Researcher: How does a small protein grip a beta-sheet surface where backbone groups need hydrogen-bond partners and greasy side chains lie beside charged ones? That is the problem posed by ApaG, a Co2+/Mg2+ efflux protein from a Bdellovibrionales bacterium.

The target sequence is: MQQVEKLEQYSEKTRGIEVTVAPVFLQQESDIDQSVYAYSYTVRIRNEGTVAVKLINRHWVVMSGGRQIADVKGEGVVGQQPILGPGEAYEYTSGTIVVDPVGSMHGTYTFHSETGEFFDVAIPSFNLLFIASDTIH

The starting 77-residue minibinder is: MEEERRRRRERYLLIGLRIAERSAREELEKGNSYANVTQEFIVVDGDEVSFYEMQVTMEKDDDGDYLEYVKITELEQ

Modeller: Every structure and outcome here is computed, and none is measured. Initially, the binder's first strand pairs with the target's backbone at G95, I97 and V99. Its first helix lies against target L26, E29 and I97, while its second strand reaches target A70 and V72.

Researcher: Hypothetically, would I15->P + I42->L make this binder worse at binding the target, or better?

Modeller: Worse, by prediction, so the start remains the running best. In the helix, proline only grazes target E29 and I97, which isoleucine rested against. In the first strand, leucine keeps the backbone bonds but trades target W60 and V72 for M105. Proline tends to disrupt helices and leucine suits strands less than isoleucine, so either could be responsible.

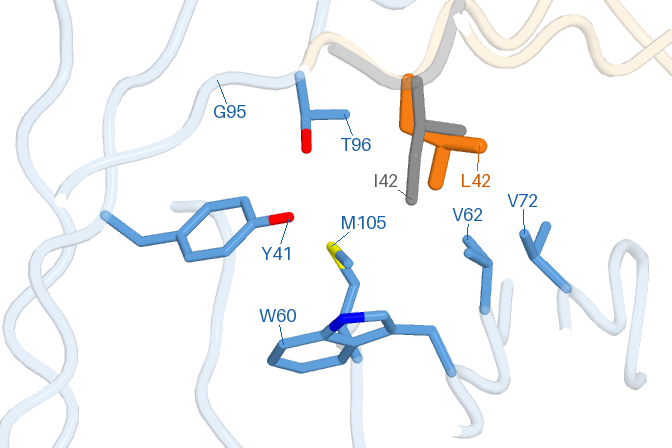
The I42->L site near target W60, V72 and M105, with the old side chain gray, the new one orange and target residues blue. Here and below, any dashes link polar atoms that lie close in one sampled model; the discussion ignores those that don't recur across predictions.

Researcher: Should E40->D be considered a downgrade from the running best?

Modeller: No, a predicted upgrade, and it is carried forward. This first-strand residue gives up contacts with target V77 and V78 but keeps its salt bridge to R58 and its backbone bonds to S94 and G95. Binder R18 also gains a salt bridge to target E29. The shorter acid may fit more comfortably against R58 in this design.

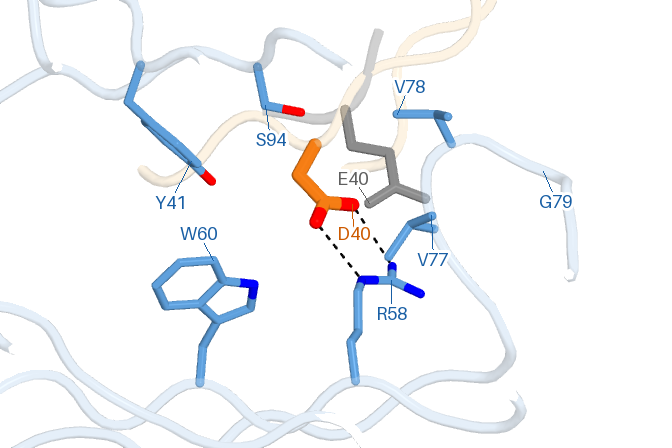
E40->D beside target R58, V78 and S94.

Researcher: Tighter or looser binding after L75->F?

Modeller: Neither, really, in the prediction, so leucine stays. Both side chains merely brush target R58 from a binder loop, and the ring finds nothing new to cover.

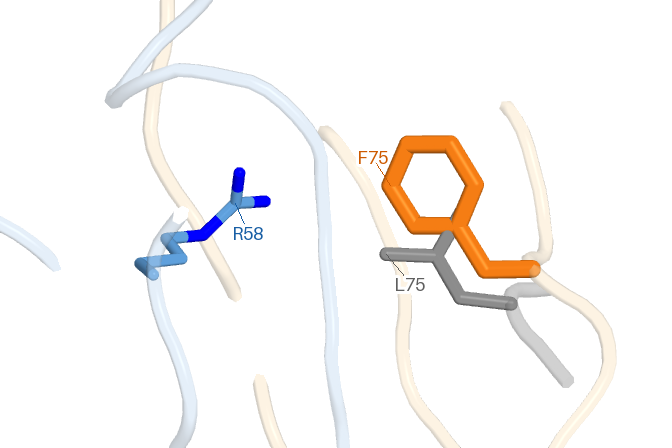
L75->F with target R58.

Researcher: Would R11->M + D40->M help or hurt?

Modeller: The pair is predicted to hurt badly and is dropped. Helix position 11 stays marginal, skimming target Q34 and now V36. Methionine at 40 keeps the backbone bonds and reaches target V78, but cannot form the salt bridge to R58. Binder R18 loses its bridge to target E29 too. Lost charge pairing is a plausible cause, though neither substitution is isolated.

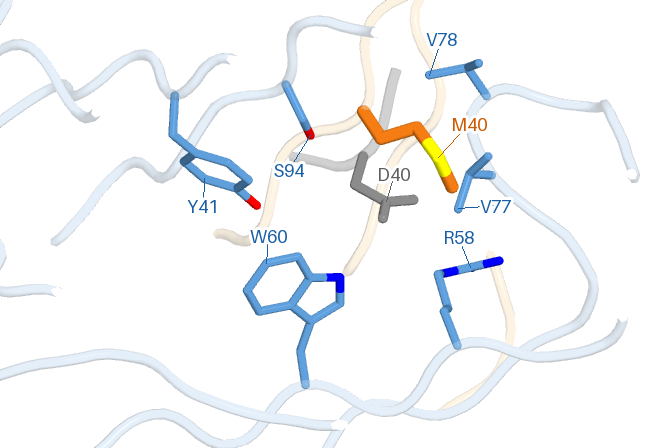
D40->M among target R58, W60 and V78.

Researcher: Is T38->S a step down?

Modeller: Yes, a predicted downgrade, so threonine stays. Either residue contacts target V78 from the first strand, but with serine, binder V43 loses its contact with target I97. Threonine's branched side chain favors strand geometry, which may steady the whole pairing.

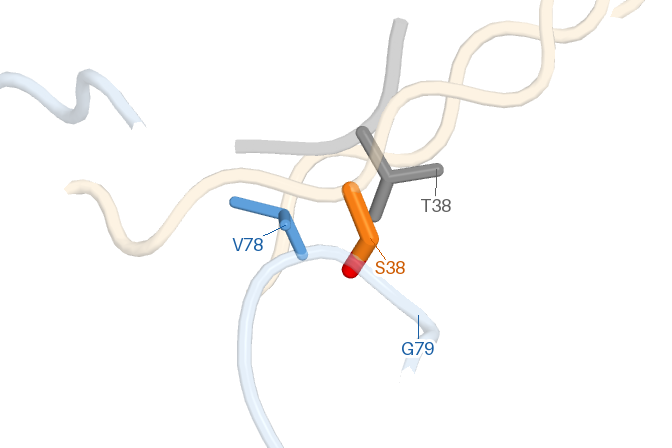
T38->S next to target V78 and G79.

Researcher: Is binding tighter or looser with I19->T + D47->G?

Modeller: Much looser, as modelled, and neither is kept. Helix residue I19 leans on target L26, whereas the smaller, more polar threonine makes no lasting contact. Loop residue D47 only grazes target S64 and I69, and glycine loses even that. The missing hydrophobic contact is a likely cost, but a floppier loop could contribute.

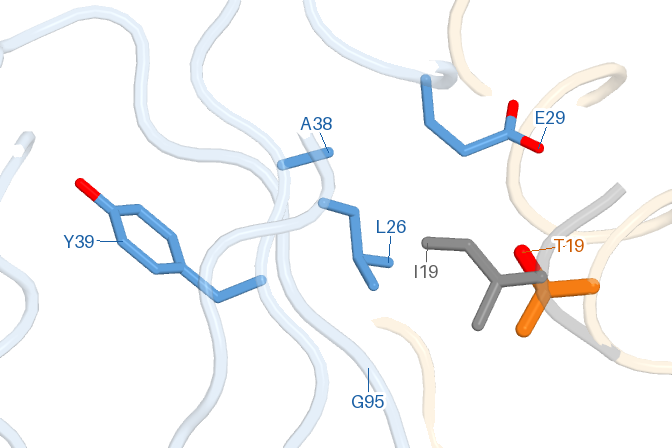
I19->T near target L26 and E29.

Researcher: Would I15->F make a better or worse binder?

Modeller: Far worse, by prediction, so it is discarded. Isoleucine sits lightly among target E29, V36, A38 and I97. Phenylalanine presses on I97 alone, and binder R18 loses its packing against target E29. The ring may be too bulky for the helix to settle in the same way.

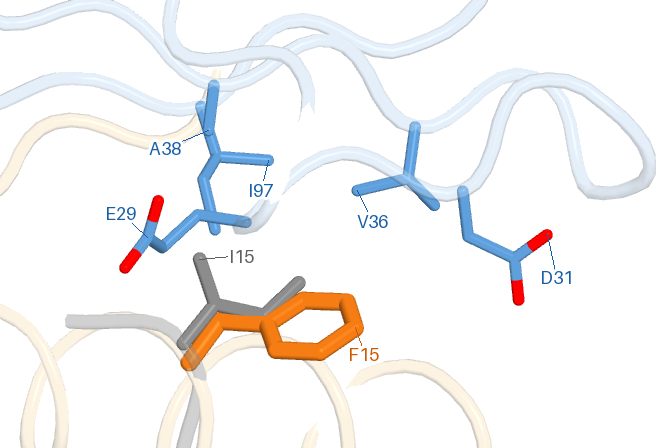
I15->F among target E29, V36, A38 and I97.

Researcher: Does I42->E count as a downgrade?

Modeller: Yes, a large predicted one, and isoleucine stays. In the running best, it contacts target M105 while its backbone bonds to G95, T96 and I97. The glutamate variant cannot be placed reliably on the target, so its contacts are unknown. Burying a charge in these greasy surroundings would presumably be costly.

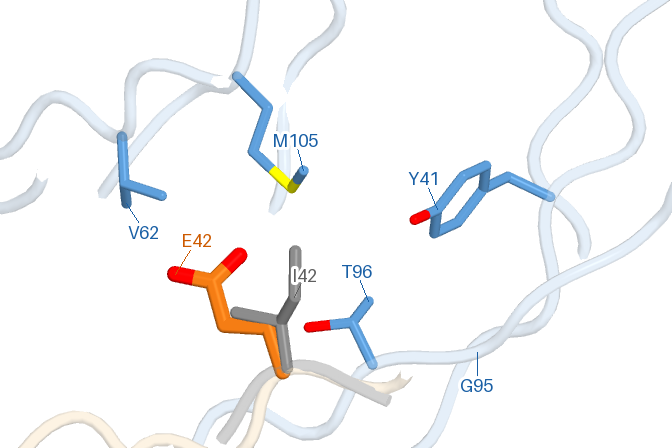
I42->E, laid onto the earlier design's pose, near target G95, T96 and M105.

Researcher: Tighter or looser after D45->E?

Modeller: The prediction is about the same, so aspartate stays. Both acids rest on target V99 from the end of the first strand. Glutamate avoids a close approach to the negatively charged target D100, without evident benefit.

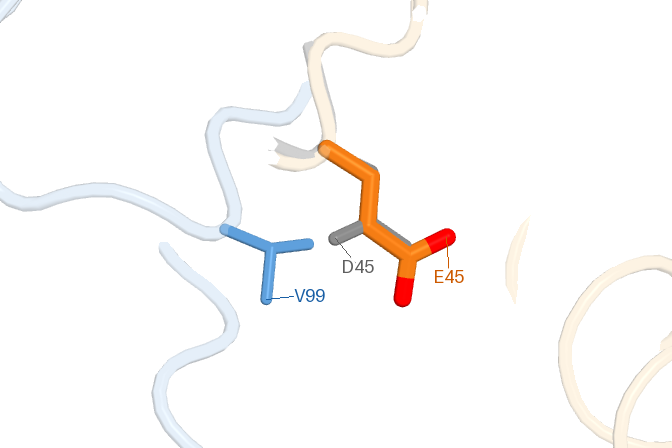
D45->E against target V99.

Researcher: Would V43->Y improve or worsen binding?

Modeller: It is expected to worsen it greatly and is not kept. Valine sits on target I97, while tyrosine contacts V99 instead. Its first-strand neighbors, binder I42 and V44, lose backbone bonds to target G95 and I97 respectively. The large ring appears to pry the paired strands apart.

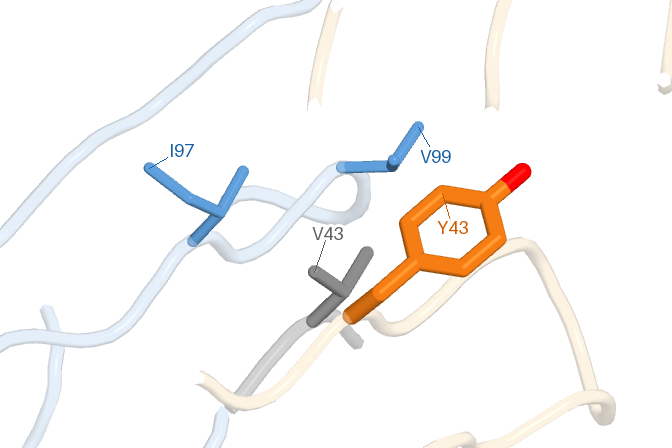
V43->Y with target I97 and V99.

Researcher: And does V43->E rank below the running best?

Modeller: Yes, a predicted downgrade, though milder than tyrosine, and valine stays. Glutamate still touches target I97, but binder F41 loses that contact and binder Q39 loses a hydrogen bond to the target's T93 backbone. Together, these rounds suggest that position 43 needs something both compact and nonpolar.

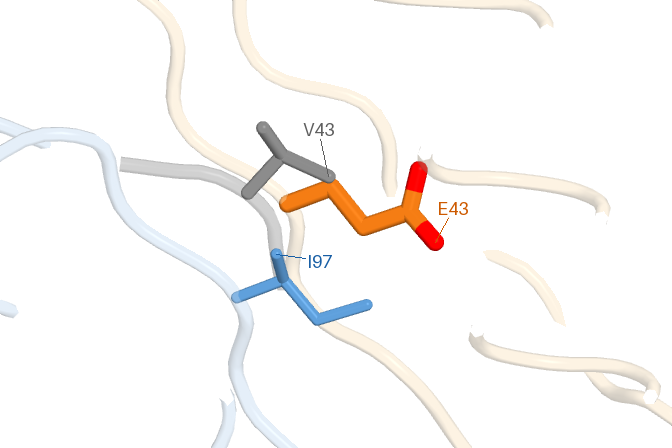
V43->E against target I97.

Researcher: Tighter or looser binding with F51->V + E53->R?

Modeller: Tighter, by prediction, and both second-strand substitutions join the running best. Valine keeps phenylalanine's contact with target V72. Glutamate only skims target R58, whereas arginine reaches V78, despite bringing its positive charge near R58. Binder Y12 gains contact with target V36, and binder I15 and I19 with target E29, although binder R18 loses its salt bridge there. The binder may be seated better overall, but neither substitution can claim the credit alone.

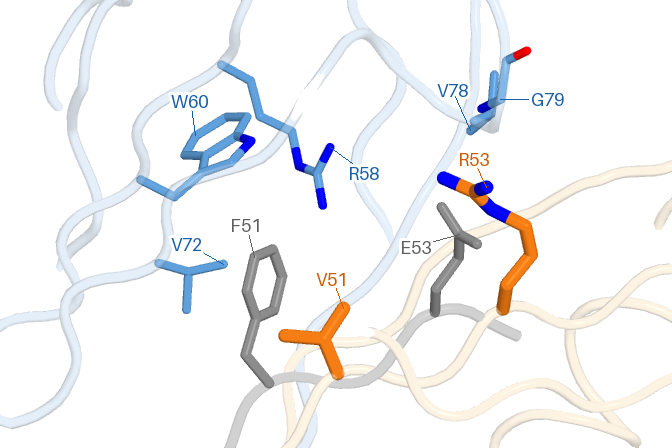
F51->V + E53->R near target R58, V72 and V78.

Researcher: Would D40->E + L75->F be better or worse?

Modeller: Neither, as modelled, so the pair is not adopted. In this background D40 no longer bridges to target R58, and glutamate restores that bridge. However, binder R53 loses target V78, and the loop phenylalanine has no steady contact. The effects may cancel, and aspartate's earlier advantage may depend on its neighbors.

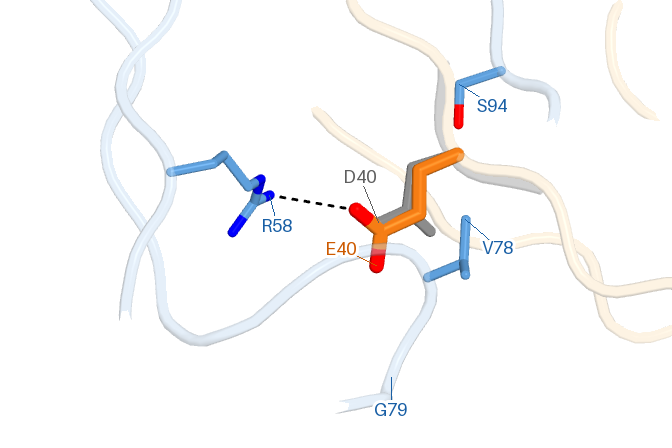
D40->E beside target R58, V78 and S94.

Researcher: Should Q39->Y be regarded as a downgrade?

Modeller: No, a predicted upgrade, and it is carried forward. Glutamine in the first strand rests on target T93. Tyrosine covers both T93 and S94 and hydrogen-bonds to target S40. Binder F41 and I42 gain packing on target I97 and T96 respectively, though binder V44 loses its backbone bond to target V99 and binder R53 leaves target V78. A broad ring with a polar tip seems well matched to these small hydroxyl-bearing residues.

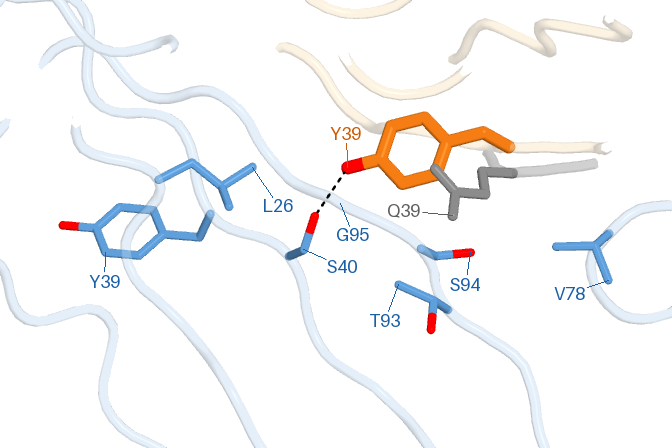
Q39->Y with target S40, T93 and S94.

Researcher: Tighter or looser after E68->V?

Modeller: Neither, really, by prediction, so glutamate stays. This third-strand position makes no steady target contact with either side chain. Binder V44 picks up target A70, to no clear effect.

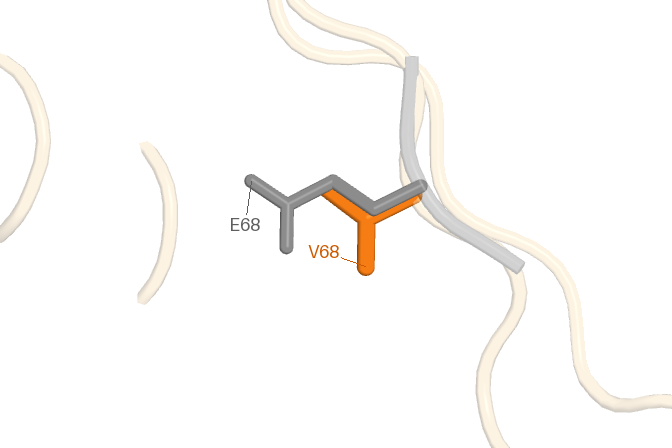
E68->V, with no target residue close enough to draw.

Researcher: Hypothetically, would S23->A + D47->G weaken this binder's hold on the target or strengthen it?

Modeller: Weaken it, as modelled, and both are dropped. Neither the helix position nor the loop position holds on to the target before or after, and binder R22 even gains a hydrogen bond to target Q28. The contacts don't explain the loss. D47->G appears in an earlier losing pair too, but is never tested alone.

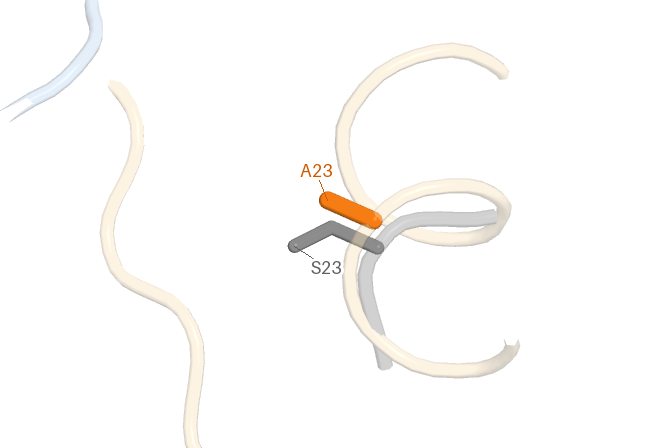
S23->A, with no target residue near enough to show.

Researcher: Is E68->V + V70->A a downgrade?

Modeller: No, essentially a lateral move in the prediction, so the running best stands. Both third-strand positions remain out of steady contact with the target. Binder D40 gains a hydrogen bond to the target's V78 backbone without changing the outcome.

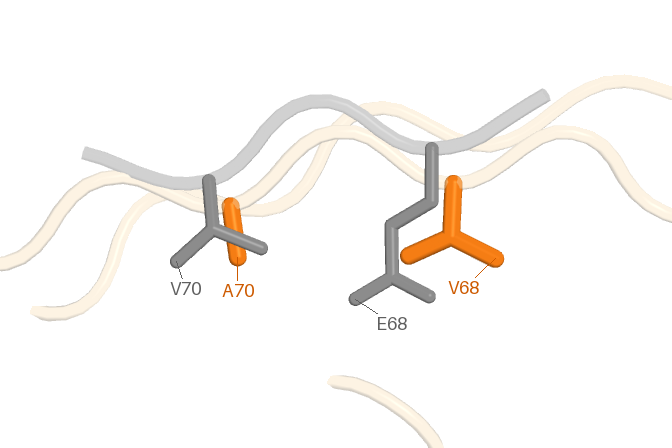
E68->V + V70->A, with no target residue within drawing range.

Researcher: Which design is best overall?

Modeller: The one carrying Q39->Y + E40->D + F51->V + E53->R. It is predicted to bind far better than the start, with a confidently modelled interface.

Its sequence is: MEEERRRRRERYLLIGLRIAERSAREELEKGNSYANVTYDFIVVDGDEVSVYRMQVTMEKDDDGDYLEYVKITELEQ

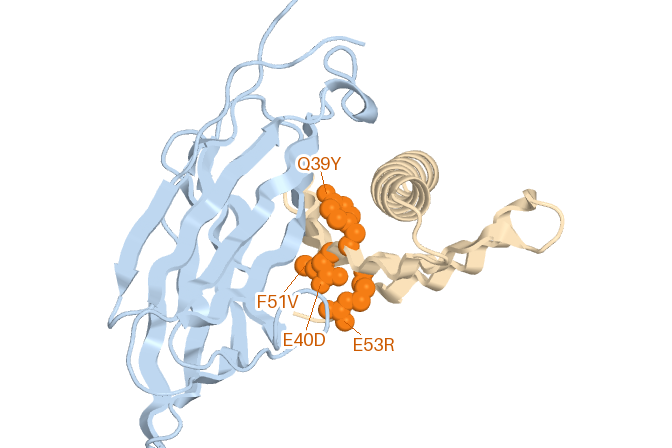
The whole final complex, with the target pale blue, the binder pale orange and side chains that differ from the start as orange spheres.

Researcher: What does this target want from a binder?

Modeller: The predictions favor a strand paired with the target's backbone at G95 and I97, carrying branched, nonpolar side chains: binder I42 against target W60 and V72, V43 against I97, and V44 against I69 and V98. Earlier in that strand, they favor threonine at 38 beside target V78, tyrosine at 39 reaching target S40, and an acid at 40, although its salt bridge to target R58 is not always present.

In the helix, they favor medium-sized hydrophobic residues, with binder I15 on target I97 and binder I19 on target L26. In the second strand, V51 and R53 are favored as a pair. They argue against negative charge at binder positions 42 and 43 and bulky rings at 15 and 43, and less certainly against proline at 15 or glycine at 47. The substitutions tried at 45, 68, 70 and 75 offer no clear predicted gain.